# Substitutions in a minibinder against a Xanthomonadaceae carboxypeptidase regulatory-like domain-containing protein

The surface covered by the binder comprised a largely nonpolar helix near the target's N-terminus, a short strand and neighbouring loops bearing threonine, proline and arginine. The target was a carboxypeptidase regulatory-like domain-containing protein from Xanthomonadaceae, possibly a single domain of it, and the binder had 77 residues in three helices. All structures and binding effects reported here were computed, not measured.

Target sequence: MKRYAIALATAASLFAVNANAQQASGNLMGEAQAGDKIAVTSTTTGFHREITAEEAGKFSIRRLPTGTYIVDVTHADGSKEKPRQIVIQVGTTARLK

Starting binder: HISKEEVDELIDGTMIAIDQIVKASGGKPKVRRAARRAFRRLQRLQDSLRKDKGPDAPARHLTALQKIVGNFLAAIQ

The predicted pose of the binder on its target:
């Protein structure tokens, strides 16, 4: 089998799964201080994403798989907020209080 | 011909798809371990894509994405 055929089949599979996966995700939003590191970790699958808020204000993390997450916020000075738990539902935007 | 935005979206969708595969496995440790490695590499790939100014950056990152997926699929057999 040629390498191009394998690569094309893999890409097609990713595309098909991507179309269904958009129905299995939601978003997280909240407010952050400049330099905050915001990490989300799935309690069931180990999915993990981390962002750093460059400026104070609103942040968002898009296309999180549905499920329960632990959110860890570390401030620029190294201090940490107590971990919070959130639930991501299909097509919704959860708010981090 | 593929855009940076299209590759960025494929990376997001790939992470969601891998999450769904872990769920379908019932959280089997072998699958969870492979997925954890893939999630780390995919996030790094996405960060790299955002910073890469080269005109062929989308194509290079698509190639890397396909490799990460292949490695994941091989690891869960």
């Amino acid at each position: 089998m040629k390498r191009y055929a394998i690569a094309l089949a893999t890409a097609a599979s990713l595309f098909a799964v991507n179309a269904n996966a958009q129905q299995a995700s939601g978003n997280l939003m909240g407010e952050a201080q400049a330099g905050d590191k915001i990490a989300v970790t799935s309690t069931t699958t180990g999915f993990h994403r981390e962002i750093t808020a460059e400026e104070a204000g609103k942040f968002s993390i898009r296309r999180l798989p549905t499920g329960t997450y632990i959110v860890d916020v570390t401030h620029a000075d190294g201090s940490k907020e107590k971990p919070r738990q959130i639930v991501i539902q299909v097509g919704t935007t959860a708010r981090l209080k | 011909h593929i855009s940076k935005e299209e590759v960025d979206e494929l990376i997001d969708g790939t992470m969601i798809a891998i999450d769904q595969i872990v769920k379908a496995s019932g959280g089997k440790p072998k699958v969870r371990r492979a997925a954890r490695r893939a999630f780390r590499r995919l996030q790094r790939l996405q960060d790299s894509l955002r910073k890469d100014k080269g005109p062929d950056a989308p194509a290079r990152h698509l190639t890397a994405l396909q490799k990460i997926v292949g490695n994941f699929l091989a690891a869960i057999q």

Each round applied binder substitutions to the parent sequence, meaning the best design up to that point.

## Round 1. V22H and Q43V

Once V22H and Q43V were made, the predicted interaction was severely undermined. No reliable pose emerged. Binder Val22 had rested against target Thr45, while binder Gln43 had contacted target Arg49 and hydrogen-bonded to the Glu50 backbone, which a valine side chain cannot do. The parent sequence was kept.

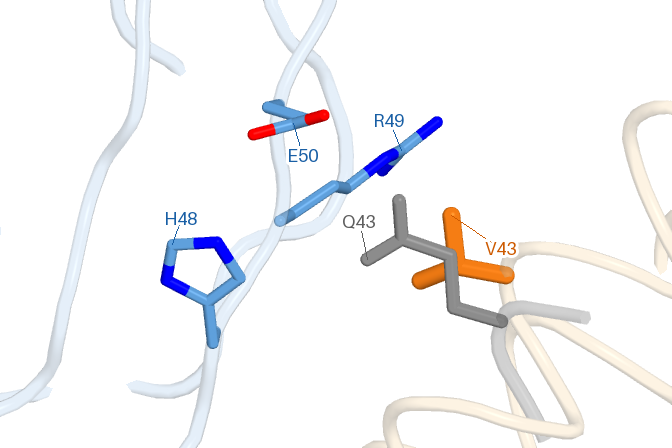
Q43V near target His48, Arg49 and Glu50, with the old side chain gray, the new one orange and target residues blue. Throughout, dashed lines are the polar contacts of just the one model drawn; the text counts only contacts that most of the models share.

## Round 2. D19S and V69F

D19S with V69F seemed not to matter for predicted binding. In a shifted pose, binder Ser19 kept the aspartate's contact with target Pro65 but lost its hydrogen bond to Thr45. Binder Phe69 reached target Thr10 and Ser13, where valine had only grazed the helix. Gains and losses may have cancelled, and neither substitution was retained.

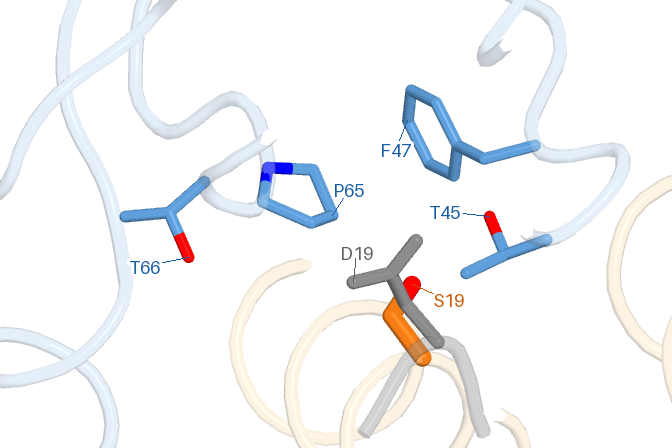
D19S with target Thr45, Phe47, Pro65 and Thr66.

## Round 3. K23E and V69I

Under K23E and V69I, predicted binding was worse. The variant could not be placed with confidence and was dropped. Binder Lys23 had lain against target Thr45 and hydrogen-bonded to the Thr66 backbone. Glutamate cannot donate such a bond, although a contribution from binder Ile69 could not be excluded.

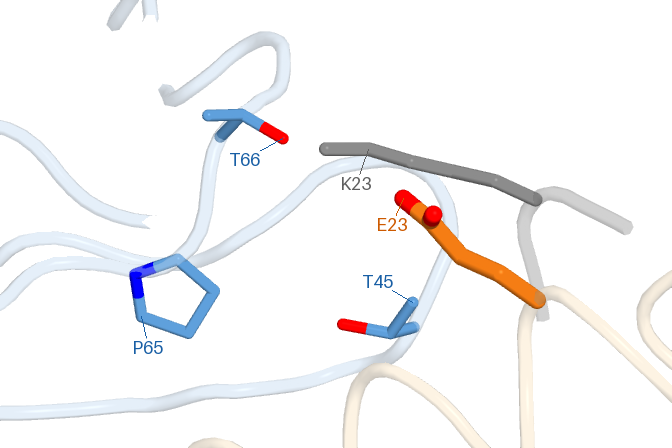
K23E with target Thr45, Pro65 and Thr66.

## Round 4. L65I and Q66V

For L65I and Q66V, the prediction was essentially unchanged binding. Binder Ile65 brushed target Leu14, and binder Val66 brushed target Ala7 and Thr10. The original side chains had been similarly peripheral, and the parent sequence stood.

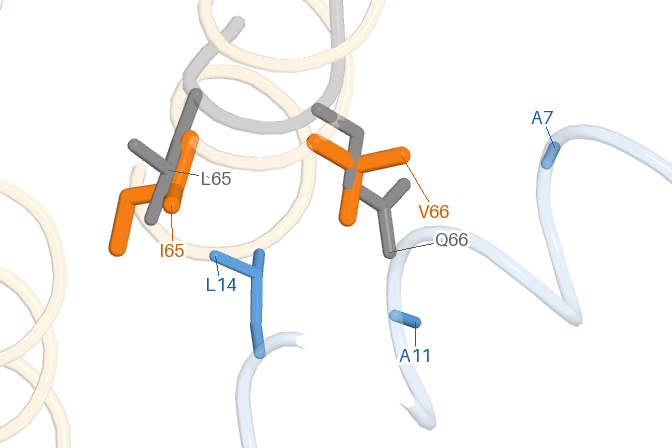
Q66V and L65I with target Ala7, Ala11 and Leu14.

## Round 5. E9Q and F39L

With E9Q and F39L in place, the modelled interaction was weakened. The pose moved, and binder Gln9 lost the glutamate's faint contact with target Asn18 and Arg63. Binder Leu39 met target Phe47 but, unlike phenylalanine, missed Gly46. Lost charge or lost aromatic surface could have been responsible, and both substitutions were discarded.

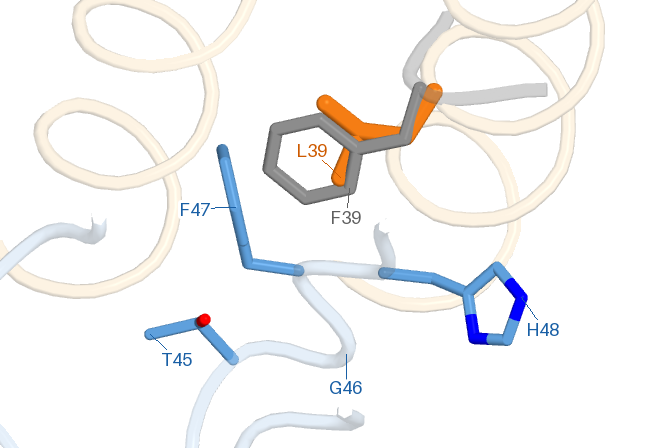
F39L with target Thr45, Gly46, Phe47 and His48.

## Round 6. I16R and D19V

I16R with D19V appeared to hurt predicted binding greatly. No dependable pose was found, and the pair was rejected. Binder Ile16 had sat against target Ala21 and Pro65, a nonpolar spot probably ill-suited to arginine. Valine also could not reproduce the hydrogen bond from binder Asp19 to target Thr45.

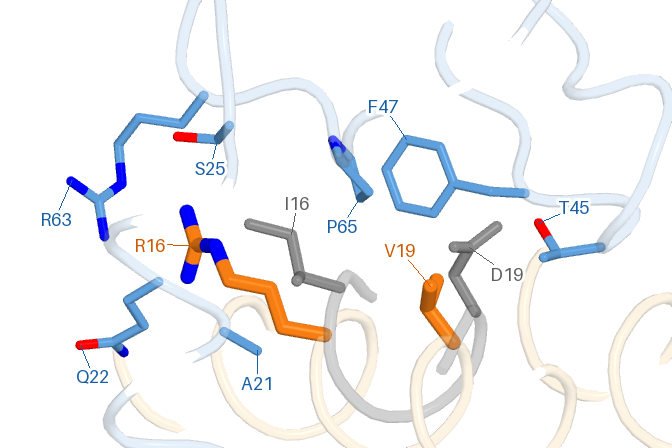
I16R and D19V with target Ala21, Thr45, Phe47, Arg63 and Pro65.

## Round 7. D12E and D19V

Under D12E and D19V, computed binding declined. Binder Glu12 added a salt bridge to target Arg63 while keeping that to Arg49, and binder Val19 traded target Thr45 for Phe47. The pose shifted, and binder Lys23 lost its bond to the target Thr66 backbone. Lost hydrogen bonding may have outweighed the added ion pairing, and the parent sequence remained.

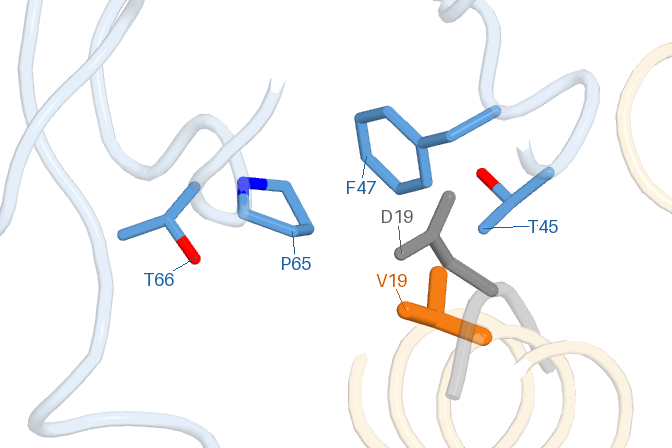
D19V with target Thr45, Phe47, Pro65 and Thr66.

## Round 8. T14L and V22T

T14L and V22T were predicted to reduce binding. The pose changed, yet binder Leu14 still met target Leu14 and binder Thr22 still met target Thr45. The contacts did not explain the decline, and neither substitution was kept.

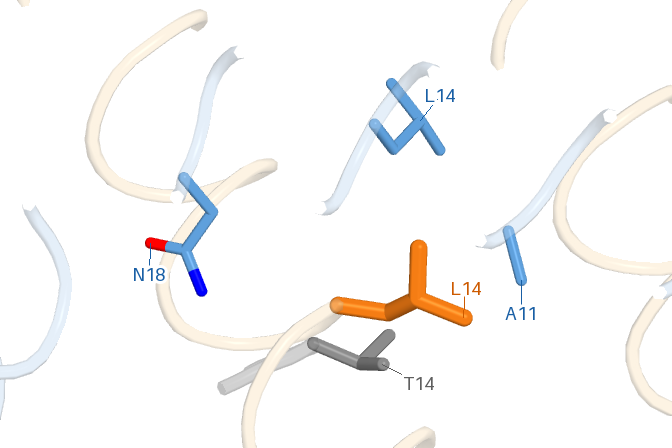
T14L with target Ala11, Leu14 and Asn18.

## Round 9. K23H and Q43E

Once K23H and Q43E were introduced, the predicted interaction was undermined. The pose was uncertain, and the variant was set aside. Histidine is shorter than binder Lys23 and may not have reached the target Thr66 backbone. Glutamate removed the hydrogen-bond donor of binder Gln43 and brought a negative charge near target Glu50.

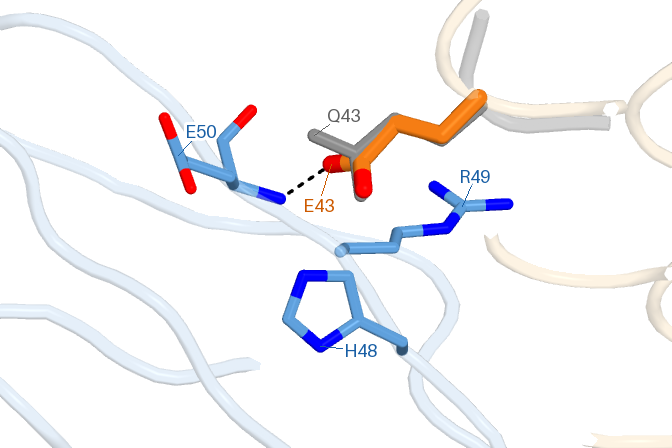
Q43E with target His48, Arg49 and Glu50.

## Round 10. I16L and V22L

I16L with V22L seemed to hurt predicted binding. No trustworthy pose was obtained, and the parent sequence was kept. Both substitutions preserved hydrophobicity but removed β-branching, so shape may have mattered where binder Ile16 met target Ala21 and Pro65, or where binder Val22 met target Thr45.

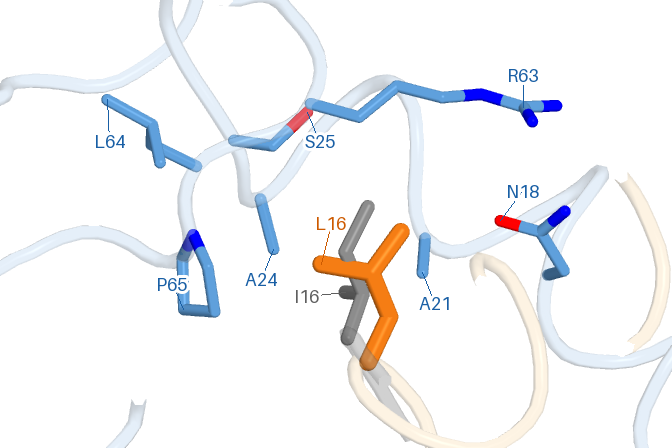
I16L with target Ala21, Ala24, Ser25, Arg63 and Pro65.

## Round 11. G27Y and R32K

Under G27Y and R32K, predicted binding was better. Binder Tyr27 lay against target Thr44, where glycine had made no lasting contact. Binder Lys32 only skimmed target Thr44, whereas arginine had leaned on Thr45. The added aromatic surface plausibly helped, though it was not tested alone. Both substitutions entered the parent sequence.

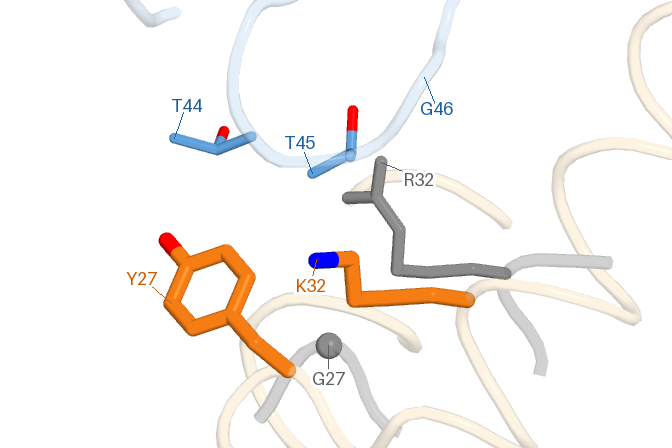
R32K and G27Y with target Thr44, Thr45 and Gly46.

## Round 12. M15I and L65A

For M15I and L65A, the prediction was enhanced binding. Binder Ile15 kept the methionine's contact with target Phe47, and binder Ala65 gave up a marginal one with target Leu14. Elsewhere, binder Ile16 gained target Ala24 and Ser25, and binder Lys32 hydrogen-bonded to the target Thr44 backbone, suggesting a closer fit. Both substitutions were carried forward.

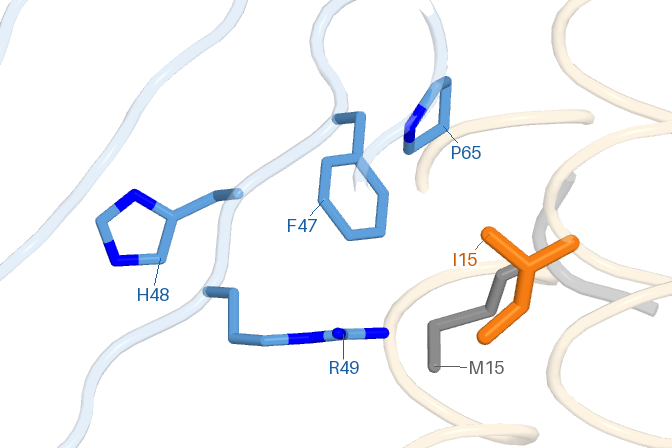
M15I with target Phe47, His48, Arg49 and Pro65.

## Round 13. I16M and Q20E

Once I16M and Q20E were made, the modelled interaction was weakened. In an altered pose, binder Met16 gained target Arg63 but lost Ala21 and Ala24, and binder Glu20 loosened the glutamine's contact with target Ala24. New contacts elsewhere apparently did not offset poorer coverage of these alanines, and the pair was dropped.

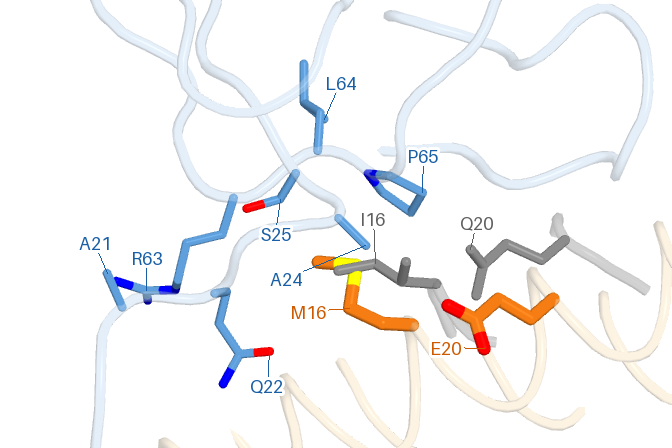
I16M and Q20E with target Ala21, Ala24, Ser25, Arg63 and Pro65.

## Round 14. A24G and V69Y

A24G with V69Y appeared to hurt predicted binding severely. No reliable pose resulted, and the parent sequence stood. Binder Ala24 had made no stable target contact, and binder Val69 had only grazed target Leu14. Glycine may have destabilized the binder's first helix, or the tyrosine hydroxyl may have suited the nonpolar target helix poorly.

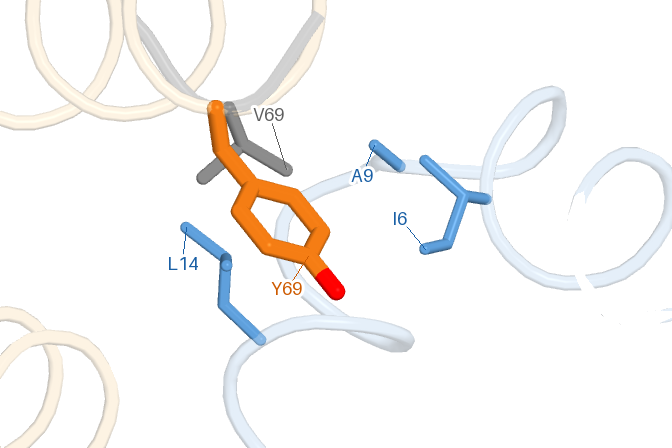
V69Y, laid onto the earlier design's pose, with target Ile6, Ala9 and Leu14.

## Round 15. Q20Y and K23N

Under Q20Y and K23N, predicted binding was far worse. The variant could not be positioned confidently and was rejected. Binder Lys23 had hydrogen-bonded to target Thr66, including its backbone, and asparagine was probably too short to do so. Tyrosine also added bulk where binder Gln20 had met target Ala24.

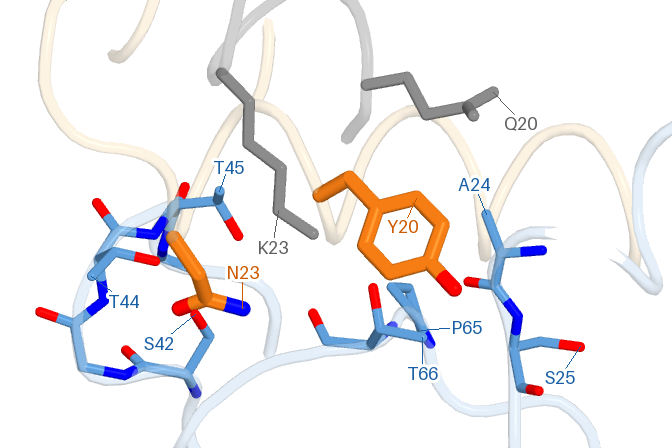
Q20Y and K23N, laid onto the earlier design's pose, with target Ala24, Ser25, Thr45, Pro65 and Thr66.

## Round 16. Q20M and R36G

Q20M and R36G were predicted to do little to binding. Binder Met20 preserved the contact with target Ala24, while binder Gly36 lost the arginine's contact with target Gly46. A new salt bridge between binder Glu9 and target Arg63 may have compensated. Neither substitution was adopted.

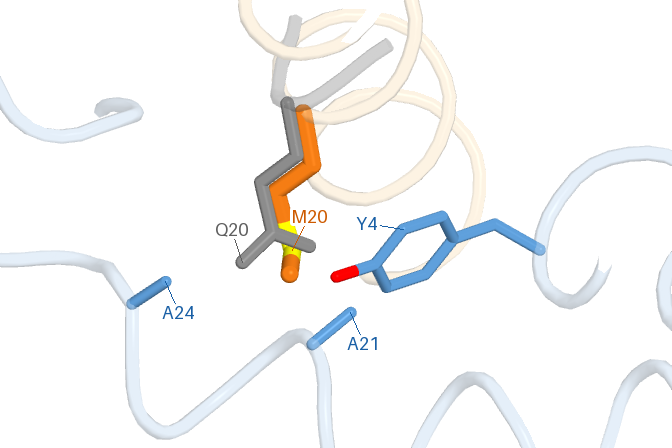
Q20M with target Tyr4, Ala21 and Ala24.

## Round 17. D12N and R36L

With D12N and R36L in place, the predicted interaction was strengthened. Binder Asn12 stayed against target Arg63 without the aspartate's salt bridge, while binder Glu9 paired with target Arg62 and Arg63. Binder Leu36 kept the contact with target Gly46. Removing a positive charge while still covering that glycine may have helped, as may the rearranged ion pairs. Both substitutions were retained.

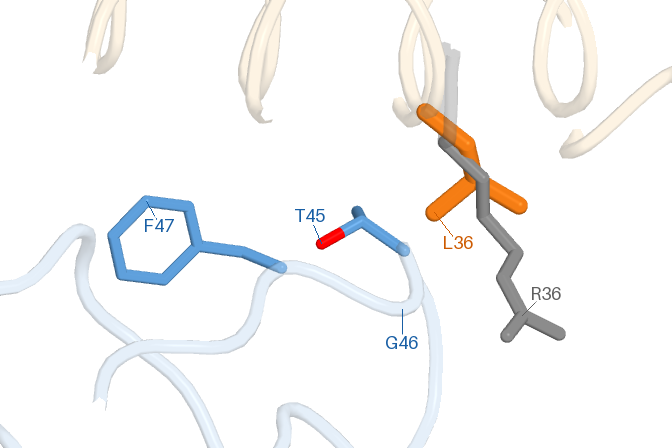
R36L with target Thr45, Gly46 and Phe47.

## Round 18. F39W and V69F

F39W with V69F seemed to help predicted binding. Binder Trp39 spanned target Thr45 and Phe47, where phenylalanine had met only Phe47. Binder Phe69 contacted target Leu14 and Val17 in place of valine's partner, Ala11. Target Thr45 also gained binder Tyr27 but lost binder Asp19 and Val22. Broader aromatic packing was a likely cause, although neither substitution was isolated. Both were kept.

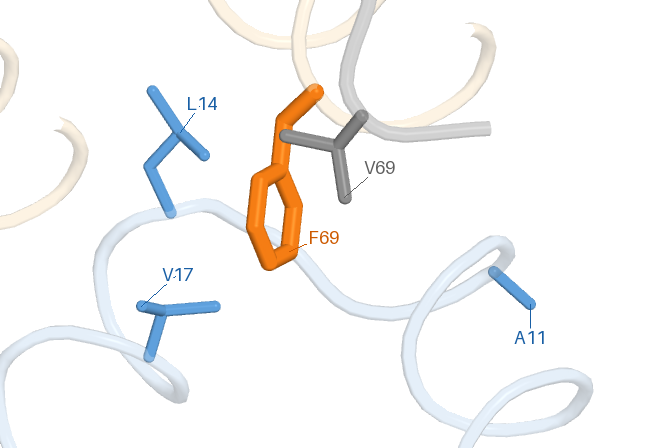
V69F with target Ala11, Leu14 and Val17.

## The final design and what the target favors

The best design combined D12N, M15I, G27Y, R32K, R36L, F39W, L65A and V69F. Its predicted binding was far better than that of the starting binder, and its interface was modelled with confidence.

Final binder: HISKEEVDELINGTIIAIDQIVKASGYKPKVKRAALRAWRRLQRLQDSLRKDKGPDAPARHLTAAQKIFGNFLAAIQ

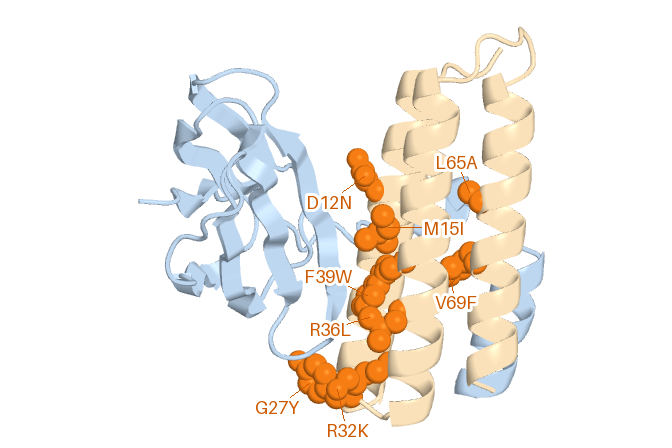
The final complex, with the target pale blue, the binder pale orange and side chains differing from the start as orange spheres.

The predictions favored nonpolar and aromatic coverage of target Thr44 to Phe47, supplied by binder Ile15, Tyr27, Leu36 and Trp39. The target helix around Leu14, Phe15 and Val17 likewise took hydrophobic partners, namely binder Ile2, Leu10, Leu62 and Phe69. Binder Ile16 fitted against target Ala24 and Ser25.

The favored polar contacts came from long side chains. Binder Lys23 hydrogen-bonded to target Thr66, Lys32 to the target Thr44 backbone, and Gln43 to target Arg49 and the His48 backbone. Acidic binder Glu9 engaged target Arg62 and Arg63, while a neutral amide sufficed at binder position 12.

Because substitutions came in pairs, the cautions are inferences. The predictions disfavored every variant that replaced binder Ile16, Val22, Lys23 or Gln43, even conservatively, as well as those with valine at position 19, leucine at 39, or glycine at 24 together with tyrosine at 69.